A methionine sits on a helix of this target, a type II toxin-antitoxin system RelE/ParE family toxin from Bacteroidota. Its flexible, oily side chain shares the site with isoleucines, phenylalanines and several lysines, and this mixed surface is the one our nanobody faces.

The target sequence: MEVRFRNIYLEKLFQGIEIKKKPLYSEETVIGFKKAIIKIAMADNSVQLRKLKSLHFEALKGNRQGQYSIRVNKKYRLIFTFEQTQIVISEVVMIEELSNHYK

The starting nanobody: QVQLVESGGGLVQAGGSLRLSCTASGYTISDLALAWYRQAPGKERELVAAIIIGGDILYADSVKGRFTISRDNTKNTVSLQMDSLKPEDTAVYYCNAILLEKGSFSLKFFWGQGTQVTVSS

Modelled complex:
């Protein structure tokens, strides 16, 4: 499945282009982010993503309905959507932020 | 261009083993994400196992503990060792490679022709 980025920051982060001003994520998180994107690109659809238990795939609810997440590391999840034939990477968010959004 | 050729498929009894191999040409596999997919008649193609760039390995839940993916960079091959085979593992198995083109924001997918695996009860 083809992958696209919602914003230029995430796109540069995936390519390994250095971002000097204000790094948002640790090197560990950046590595996990890149690996997570490759993993979801390997799946053809959300049904196949659910079968990959190590990804911790979730369909989000409430004000994030229509969005999906997978695990990046113990602190962060990758947020994305399915748009036509593409996966669109939207955000990398802390797990705690997602819990607050549900409430 | 990346070309992928699968081998090692065949007929095997339940509980048996097969080893699939996939040889790449036109590119060095150490720079690729590599995967095995399968498609049974009337079903969607599904990911079976993958080696991600950097060495992470991913398995579908249905094969974890029974299948082992590995690569040999010197022979430019990726392999799938399939043990404890079940009739539900019957499918065409496809080798896949994913390349991130330098200076591009898109991933490129390359597919083999597939090899049939049939597991009889």
């Amino acid at each position: 499945m083809e992958v696209r980025f919602r914003n230029i920051y995430l796109e540069k982060l995936f390519q390994g282009i250095e971002i000097k001003k204000k790094p948002l994520y640790s090197e560990e998180t950046v590595i996990g982010f890149k690996k997570a994107i490759i993993k979801i690109a390997m799946a053809d659809n959300s049904v196949q993503l659910r079968k990959l238990k190590s990804l911790h795939f979730e369909a989000l609810k409430g004000n994030r309905q229509g969005q999906y997440s997978i695990r990046v590391n113990k602190k962060y999840r990758l947020i994305f959507t399915f748009e036509q034939t593409q996966i669109v990477i939207s955000e990398v968010v802390m797990i705690e932020e997602l819990s607050n959004h549900y409430k | 261009q990346v070309q992928l050729v699968e081998s090692g498929g065949g007929l095997v009894q339940a509980g048996g083993s097969l080893r699939l191999s996939c040889t790449a040409s036109g590119y060095t596999i150490s720079d690729l994400a590599l995967a095995w997919y399968r498609q049974a008649p009337g079903k969607e193609r599904e990911l079976v196992a993958a080696i991600i760039i950097g060495g992470d390995i991913l398995y579908a839940d249905s094969v974890k503990g029974r299948f082992t993916i590995s690569r040999d960079n010197t022979k430019n091959t990726v392999s799938l060792q399939m043990d404890s085979l079940k009739p539900e593992d019957t499918a065409v198995y496809y080798c896949n490679a994913i390349l991130l083109e330098k200076g591009s924001f898109s991933l490129k997918f390359f597919w083999g022709q597939g090899t049939q695996v049939t597991v009889s009860s």

Every structure and outcome here is computed, and none has been checked by experiment. Residues are numbered sequentially along each chain, with no antibody scheme. All changes are to the binder, in its CDR loops, and each design builds on the running best. At first that is the starting nanobody, which the calculation cannot place on the target with confidence.

Lysine in place of Ala33, in CDR1, is disfavored by the calculation. Neither version has a reliable position on the target, so contacts cannot explain why. Alanine stays.

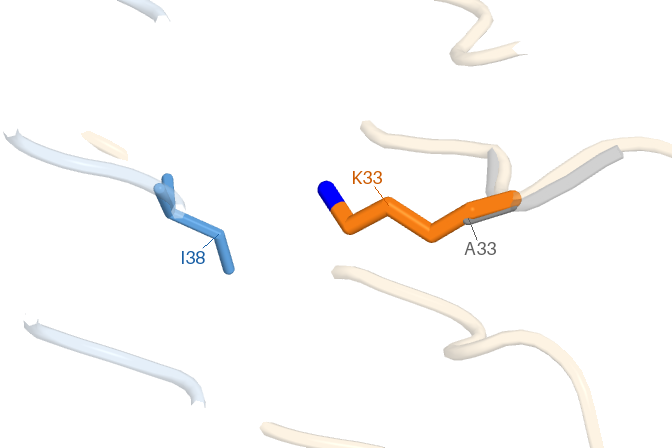
Lysine in place of Ala33 near target Ile38, with the old binder overlaid on the new pose, the old side chain gray, the new one orange and target residues blue. The close-ups each come from a single predicted structure, whose polar contacts are dashed; the text follows the consensus of the predictions, so the two can differ.

Aspartate in place of Gly55, in CDR2, is expected to enhance affinity, and this design becomes the running best. The nanobody now settles into a credible pose, although Asp55 makes no lasting contact with the target. Replacing a flexible glycine may steady the loop, or the negative charge may suit a lysine-rich surface.

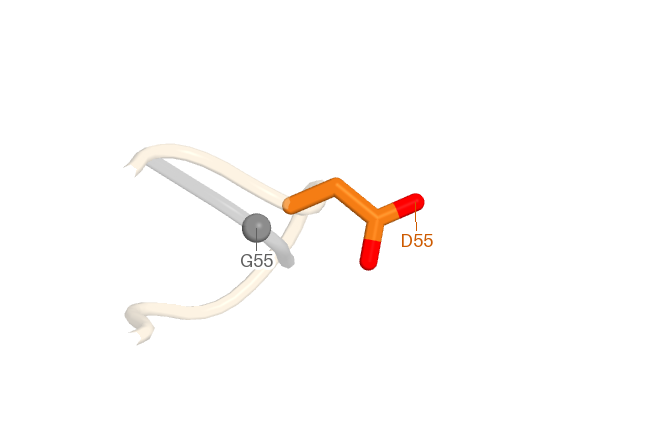
Aspartate in place of Gly55, with no target residue near enough to draw.

Phenylalanine in place of Leu107, in CDR3, leaves predicted affinity about the same. Leucine rests against target Phe14, while the ring also reaches target Val3, Ile37, Ile38 and Ala41, and binder Leu58 picks up target Leu52. The wider hydrophobic contact brings no evident benefit, so leucine remains.

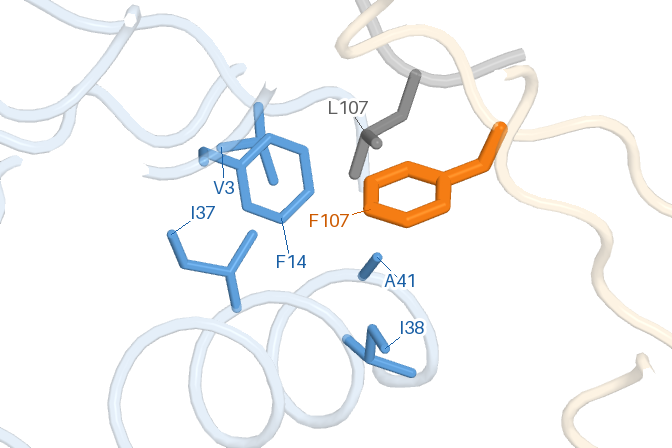
Phenylalanine in place of Leu107, among target Val3, Phe14, Ile37, Ile38 and Ala41.

With aspartate in place of Ser104, also in CDR3, the predicted effect is neutral. A backbone hydrogen bond to target Gln15 disappears and the aspartate finds no steady partner, which suggests that bond matters little. The change is not kept.

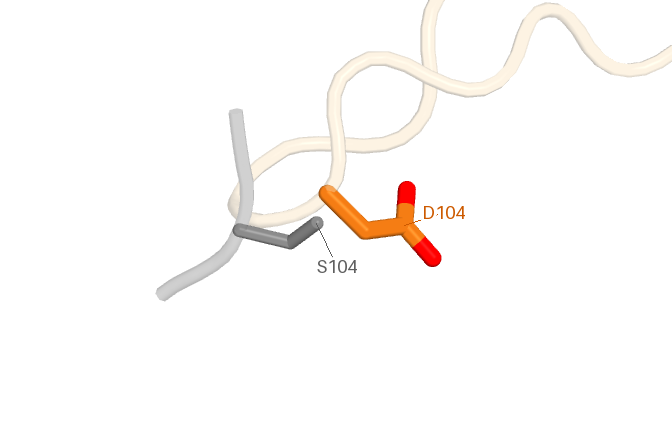
Aspartate in place of Ser104, with no target residue within drawing range.

Isoleucine in place of Leu58, in CDR2, together with phenylalanine in place of Leu107, is expected to give a weaker binder. The leucines lie against target Lys39 and Phe14, respectively, and without them the pose becomes uncertain. Since the phenylalanine alone is neutral, suspicion falls on isoleucine's branching near the backbone, or on the combination. Both are dropped.

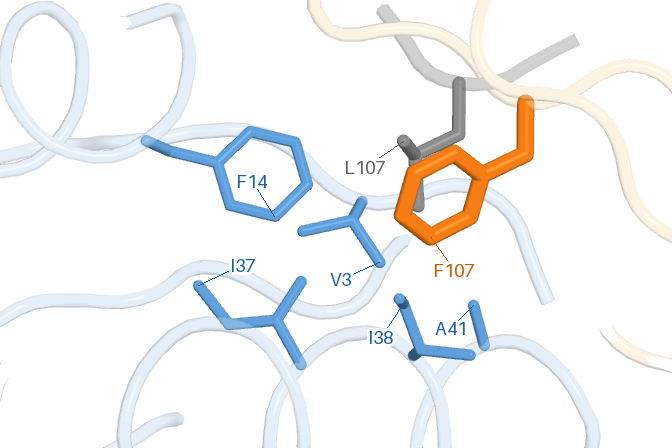
Phenylalanine in place of Leu107 in the paired design, with target Val3, Phe14, Ile37, Ile38 and Ala41.

Tyrosine in place of Leu107 makes no real difference to the prediction. It keeps target Phe14 and adds Ala41, while binder Leu58 and Phe105 gain contact with target Leu52 and Phe5, respectively. Neither aromatic ring improves on leucine, which seems sufficient here and is retained.

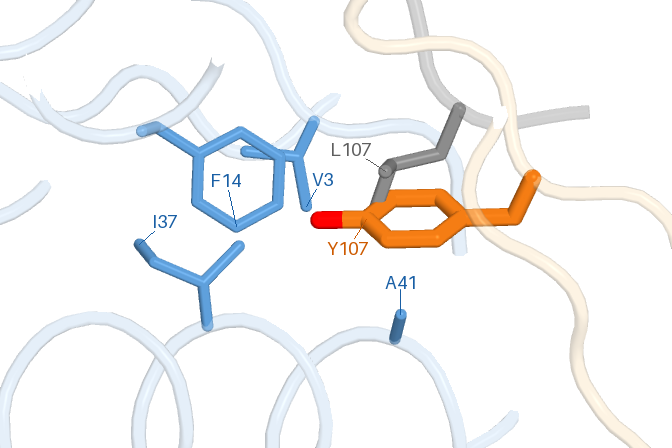
Tyrosine in place of Leu107, beside target Val3, Phe14, Ile37 and Ala41.

Serine in place of Phe105, in CDR3, is favored by the calculation and carried forward. The phenylalanine lies against target Glu11 and Gln15, both polar. Serine keeps those neighbors, adds target Phe5 and forms a hydrogen bond to Glu11, while binder Leu107 reaches target Ile38. A small hydroxyl-bearing side chain probably suits this partly polar spot better than a bulky ring.

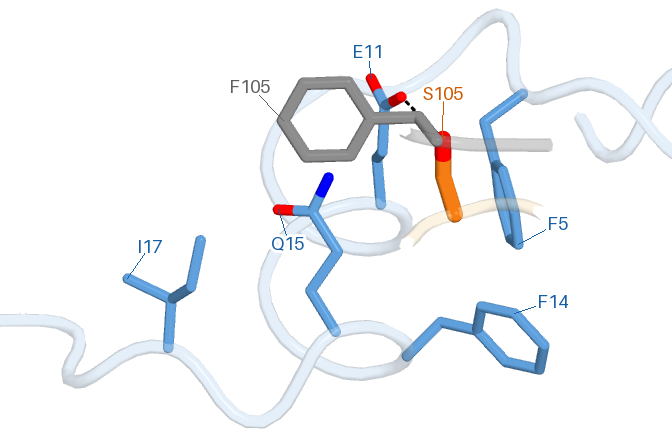
Serine in place of Phe105, with target Phe5, Glu11, Phe14, Gln15 and Ile17.

Isoleucine in place of Ala35, in CDR1, is expected to reduce affinity and is set aside. Alanine just grazes target Met42, and isoleucine only brushes Met42 and Ile38, but the pose shifts. CDR2 gains contacts with target Ile31 and Lys34. Meanwhile binder Tyr37 loses its hydrogen bond to the Met42 backbone, binder Ala50 leaves Met42, and binder Ile52 leaves target Lys39. The added bulk appears to push the nanobody off its seat around the methionine.

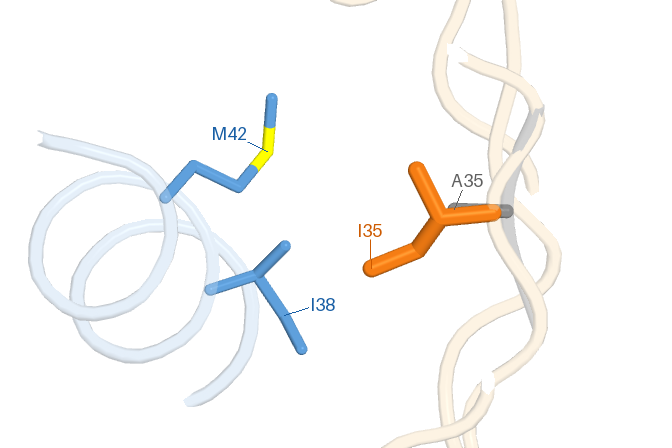
Isoleucine in place of Ala35 near target Ile38 and Met42, with the old binder overlaid on the new pose.

The calculation is indifferent to threonine in place of Ser104. Both residues merely skim target Phe14 and Gln15, so the extra methyl group seems to have little to do. Serine stays.

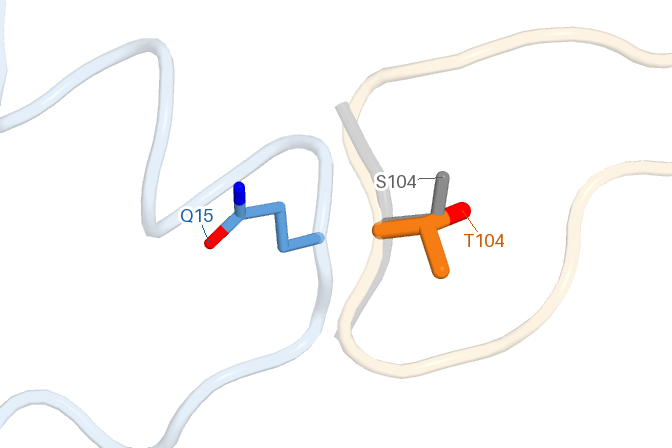
Threonine in place of Ser104, next to target Gln15.

For glutamine in place of Ser105, the predicted effect is negative. Glutamine still touches target Phe5 and Glu11, but gives up the hydrogen bond to Glu11 and the contact with target Gln15. Polarity alone is apparently not enough: serine, which is kept, may be just short enough to put its donor where the glutamate can use it.

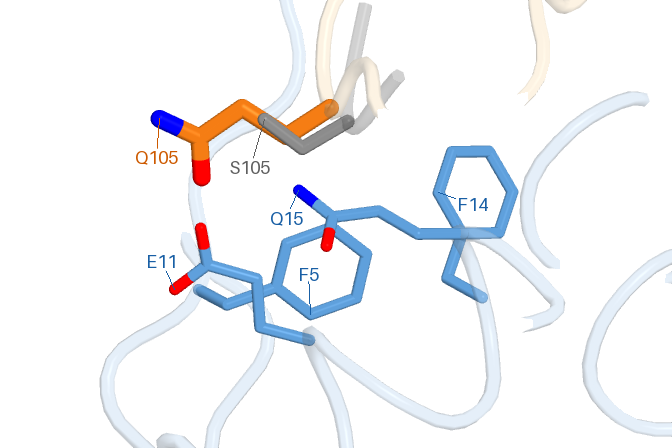
Glutamine in place of Ser105, with target Phe5, Glu11, Phe14 and Gln15.

The design with leucine in place of Ile53, in CDR2, is expected to be a stronger binder and takes over as the running best. Isoleucine contacts target Ile38, whereas leucine spans both Ile38 and Lys35. Binder Asp55 now forms a salt bridge with that lysine, although binder Leu107 lets go of Ile38. Lysine has a hydrocarbon stem and a charged tip, and the loop may now be using both.

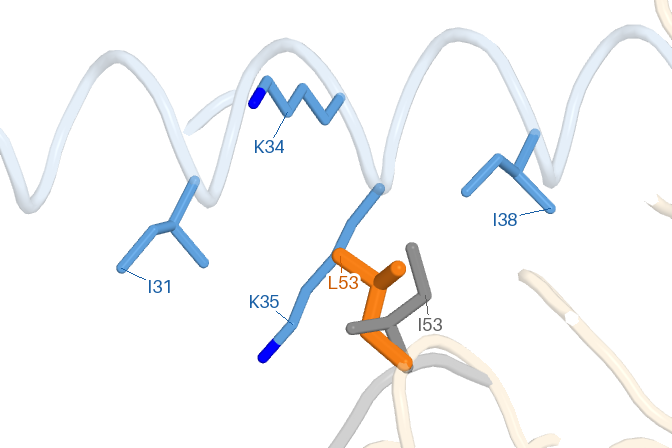
Leucine in place of Ile53, facing target Ile31, Lys34, Lys35 and Ile38.

Asparagine in place of Ala33 plus valine in place of Ile52 has a positive predicted effect, and both join the running best. Alanine only grazes target Ile38 and Met42, while asparagine sits against Ile38. The smaller valine preserves isoleucine's contacts with target Lys35, Ile38, Lys39 and Met42, and binder Leu53 gains target Lys34. The fit along the helix may be closer, but neither change can be credited alone.

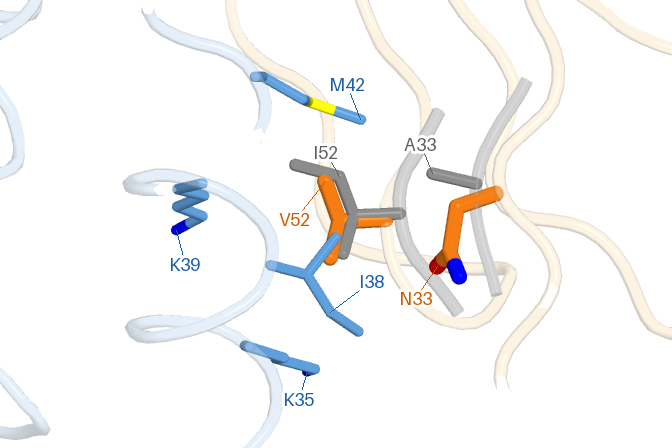
Valine in place of Ile52 and asparagine in place of Ala33, with target Lys35, Ile38, Lys39 and Met42.

Tyrosine in place of Lys102, in CDR3, is expected to leave affinity much as it is. The lysine brushes target Gln15 and Gly16, and the ring lies more fully on the target loop at Gly16 and Ile17. Covering that loop seems to add little, and the change is not adopted.

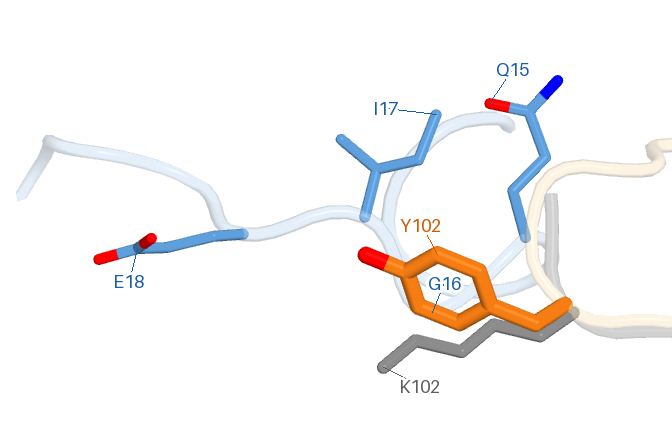
Tyrosine in place of Lys102, by target Gln15, Gly16, Ile17 and Glu18.

Serine in place of Thr28, in CDR1, is neither favored nor disfavored. Neither side chain holds a contact with the target, which probably explains the tie. Threonine remains.

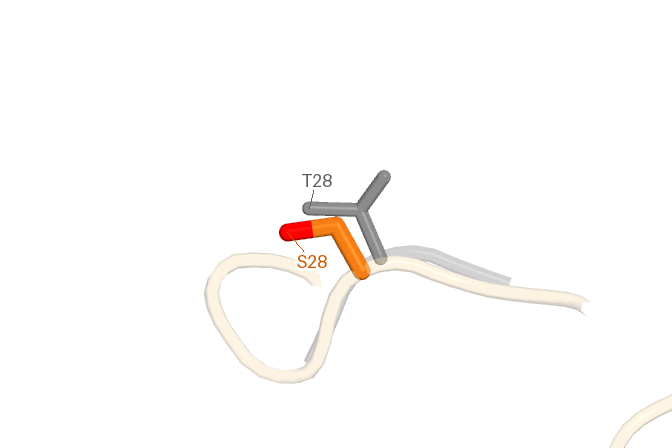
Serine in place of Thr28, with no target residue close enough to show.

With lysine in place of Ser30, predicted affinity holds level. This CDR1 position has no steady target partner, and the longer, charged side chain does not find one. The running best is unchanged.

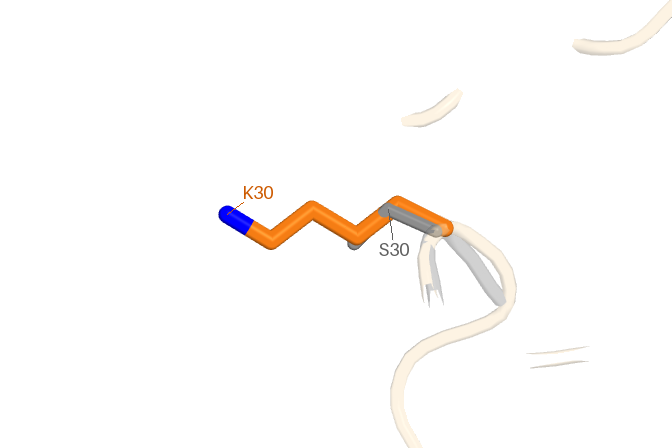
Lysine in place of Ser30, with no target residue in drawing range.

Valine in place of Ile29, combined with valine in place of Leu100, has a neutral predicted effect. Position 29 in CDR1 stays out of steady contact. In CDR3, Val100 keeps leucine's contact with target Phe14 and adds Ile38, so a smaller hydrophobic residue looks tolerable there. Neither change is kept.

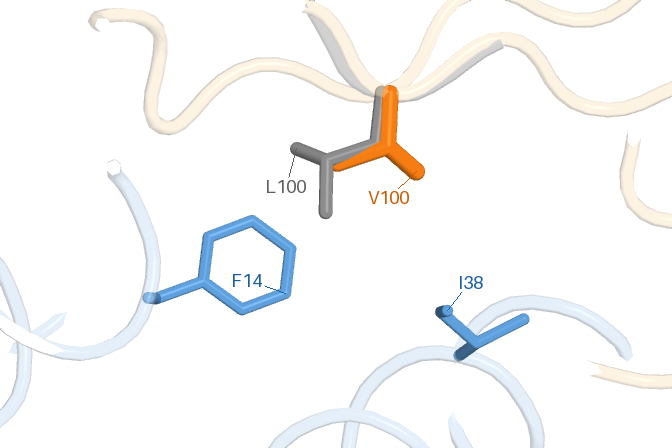
Valine in place of Leu100, with target Phe14 and Ile38.

Serine in place of Thr28 along with glycine in place of Asp55 is expected to reduce affinity, and the pair is discarded. The salt bridge from position 55 to target Lys35 vanishes, and binder Leu53 loses target Lys34, Lys35 and Ile38. Binder Asp56 takes over the bridge and leans on target Lys39, and binder Arg45 gains a backbone hydrogen bond to target Gln48, but these do not make up the difference. Because Ser28 alone is neutral, glycine is the likely cause, in keeping with the earlier gain from aspartate.

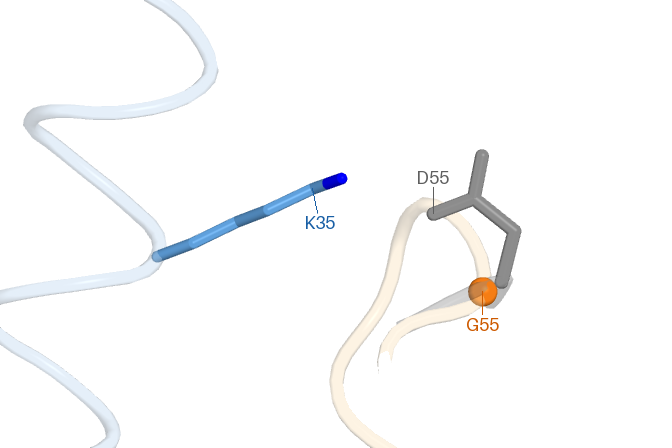
Glycine in place of Asp55, near target Lys35.

Threonine in place of Leu100 with serine in place of Gly103 comes out about even in the calculation. Position 100 trades target Phe14 for Ile38. Position 103 exchanges a backbone-to-backbone hydrogen bond with target Gln15 for a light touch on Gln15 and Ile17, and binder Leu58 gains target Leu52. Losses and gains may cancel, and neither change is carried forward.

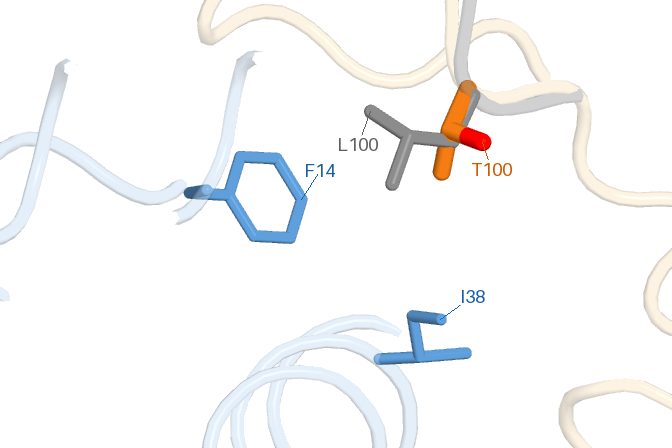
Threonine in place of Leu100, with target Phe14 and Ile38.

The best design overall carries Asn33, Val52, Leu53, Asp55 and Ser105. It is predicted to be a far better binder than the starting nanobody, though its modelled interface is only moderately confident.

Its sequence: QVQLVESGGGLVQAGGSLRLSCTASGYTISDLNLAWYRQAPGKERELVAAIVLGDDILYADSVKGRFTISRDNTKNTVSLQMDSLKPEDTAVYYCNAILLEKGSSSLKFFWGQGTQVTVSS

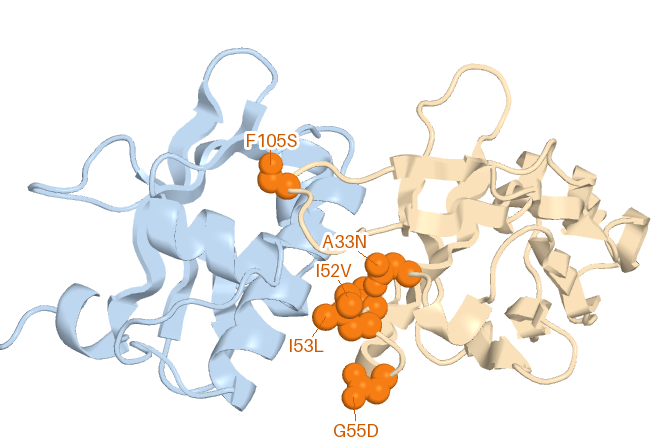
The whole final complex, with the target pale blue, the binder pale orange and side chains that differ from the start as orange spheres.

What the predictions favor against this target is, first, a close and mostly hydrophobic fit around its Ile38 and Met42. Binder Leu47, Ala50, Val52 and Ile98 gather around the methionine while Tyr37 hydrogen-bonds to its backbone, and binder Asn33, Val52 and Leu53 cover the isoleucine. Nearby, binder Leu100 and Leu107 meet target Phe14, and binder Phe109 rests on target Ala41.

Around that core, the favored design matches charges and hydrogen bonds. Binder Asp55, Asp56 and Asp61 pair with target Lys35, Lys39 and Lys53, respectively, though only position 55 is probed by changes. In the framework, binder Arg45 pairs with target Asp44, and binder Glu44 hydrogen-bonds to target Asn45. Facing target Glu11, a small serine at binder position 105 is preferred to either phenylalanine or glutamine.

On the binder, the predictions argue against bulk at position 35 and glycine at 55, and less clearly against lysine at 33 and isoleucine at 58. They give no reward for aromatic rings at 102 or 107, or for the changes tried at 28 to 30 and 104. Here, touching more of the target is not enough to raise predicted affinity: the gains appear to come from small and medium side chains whose shape and charge suit their neighbors.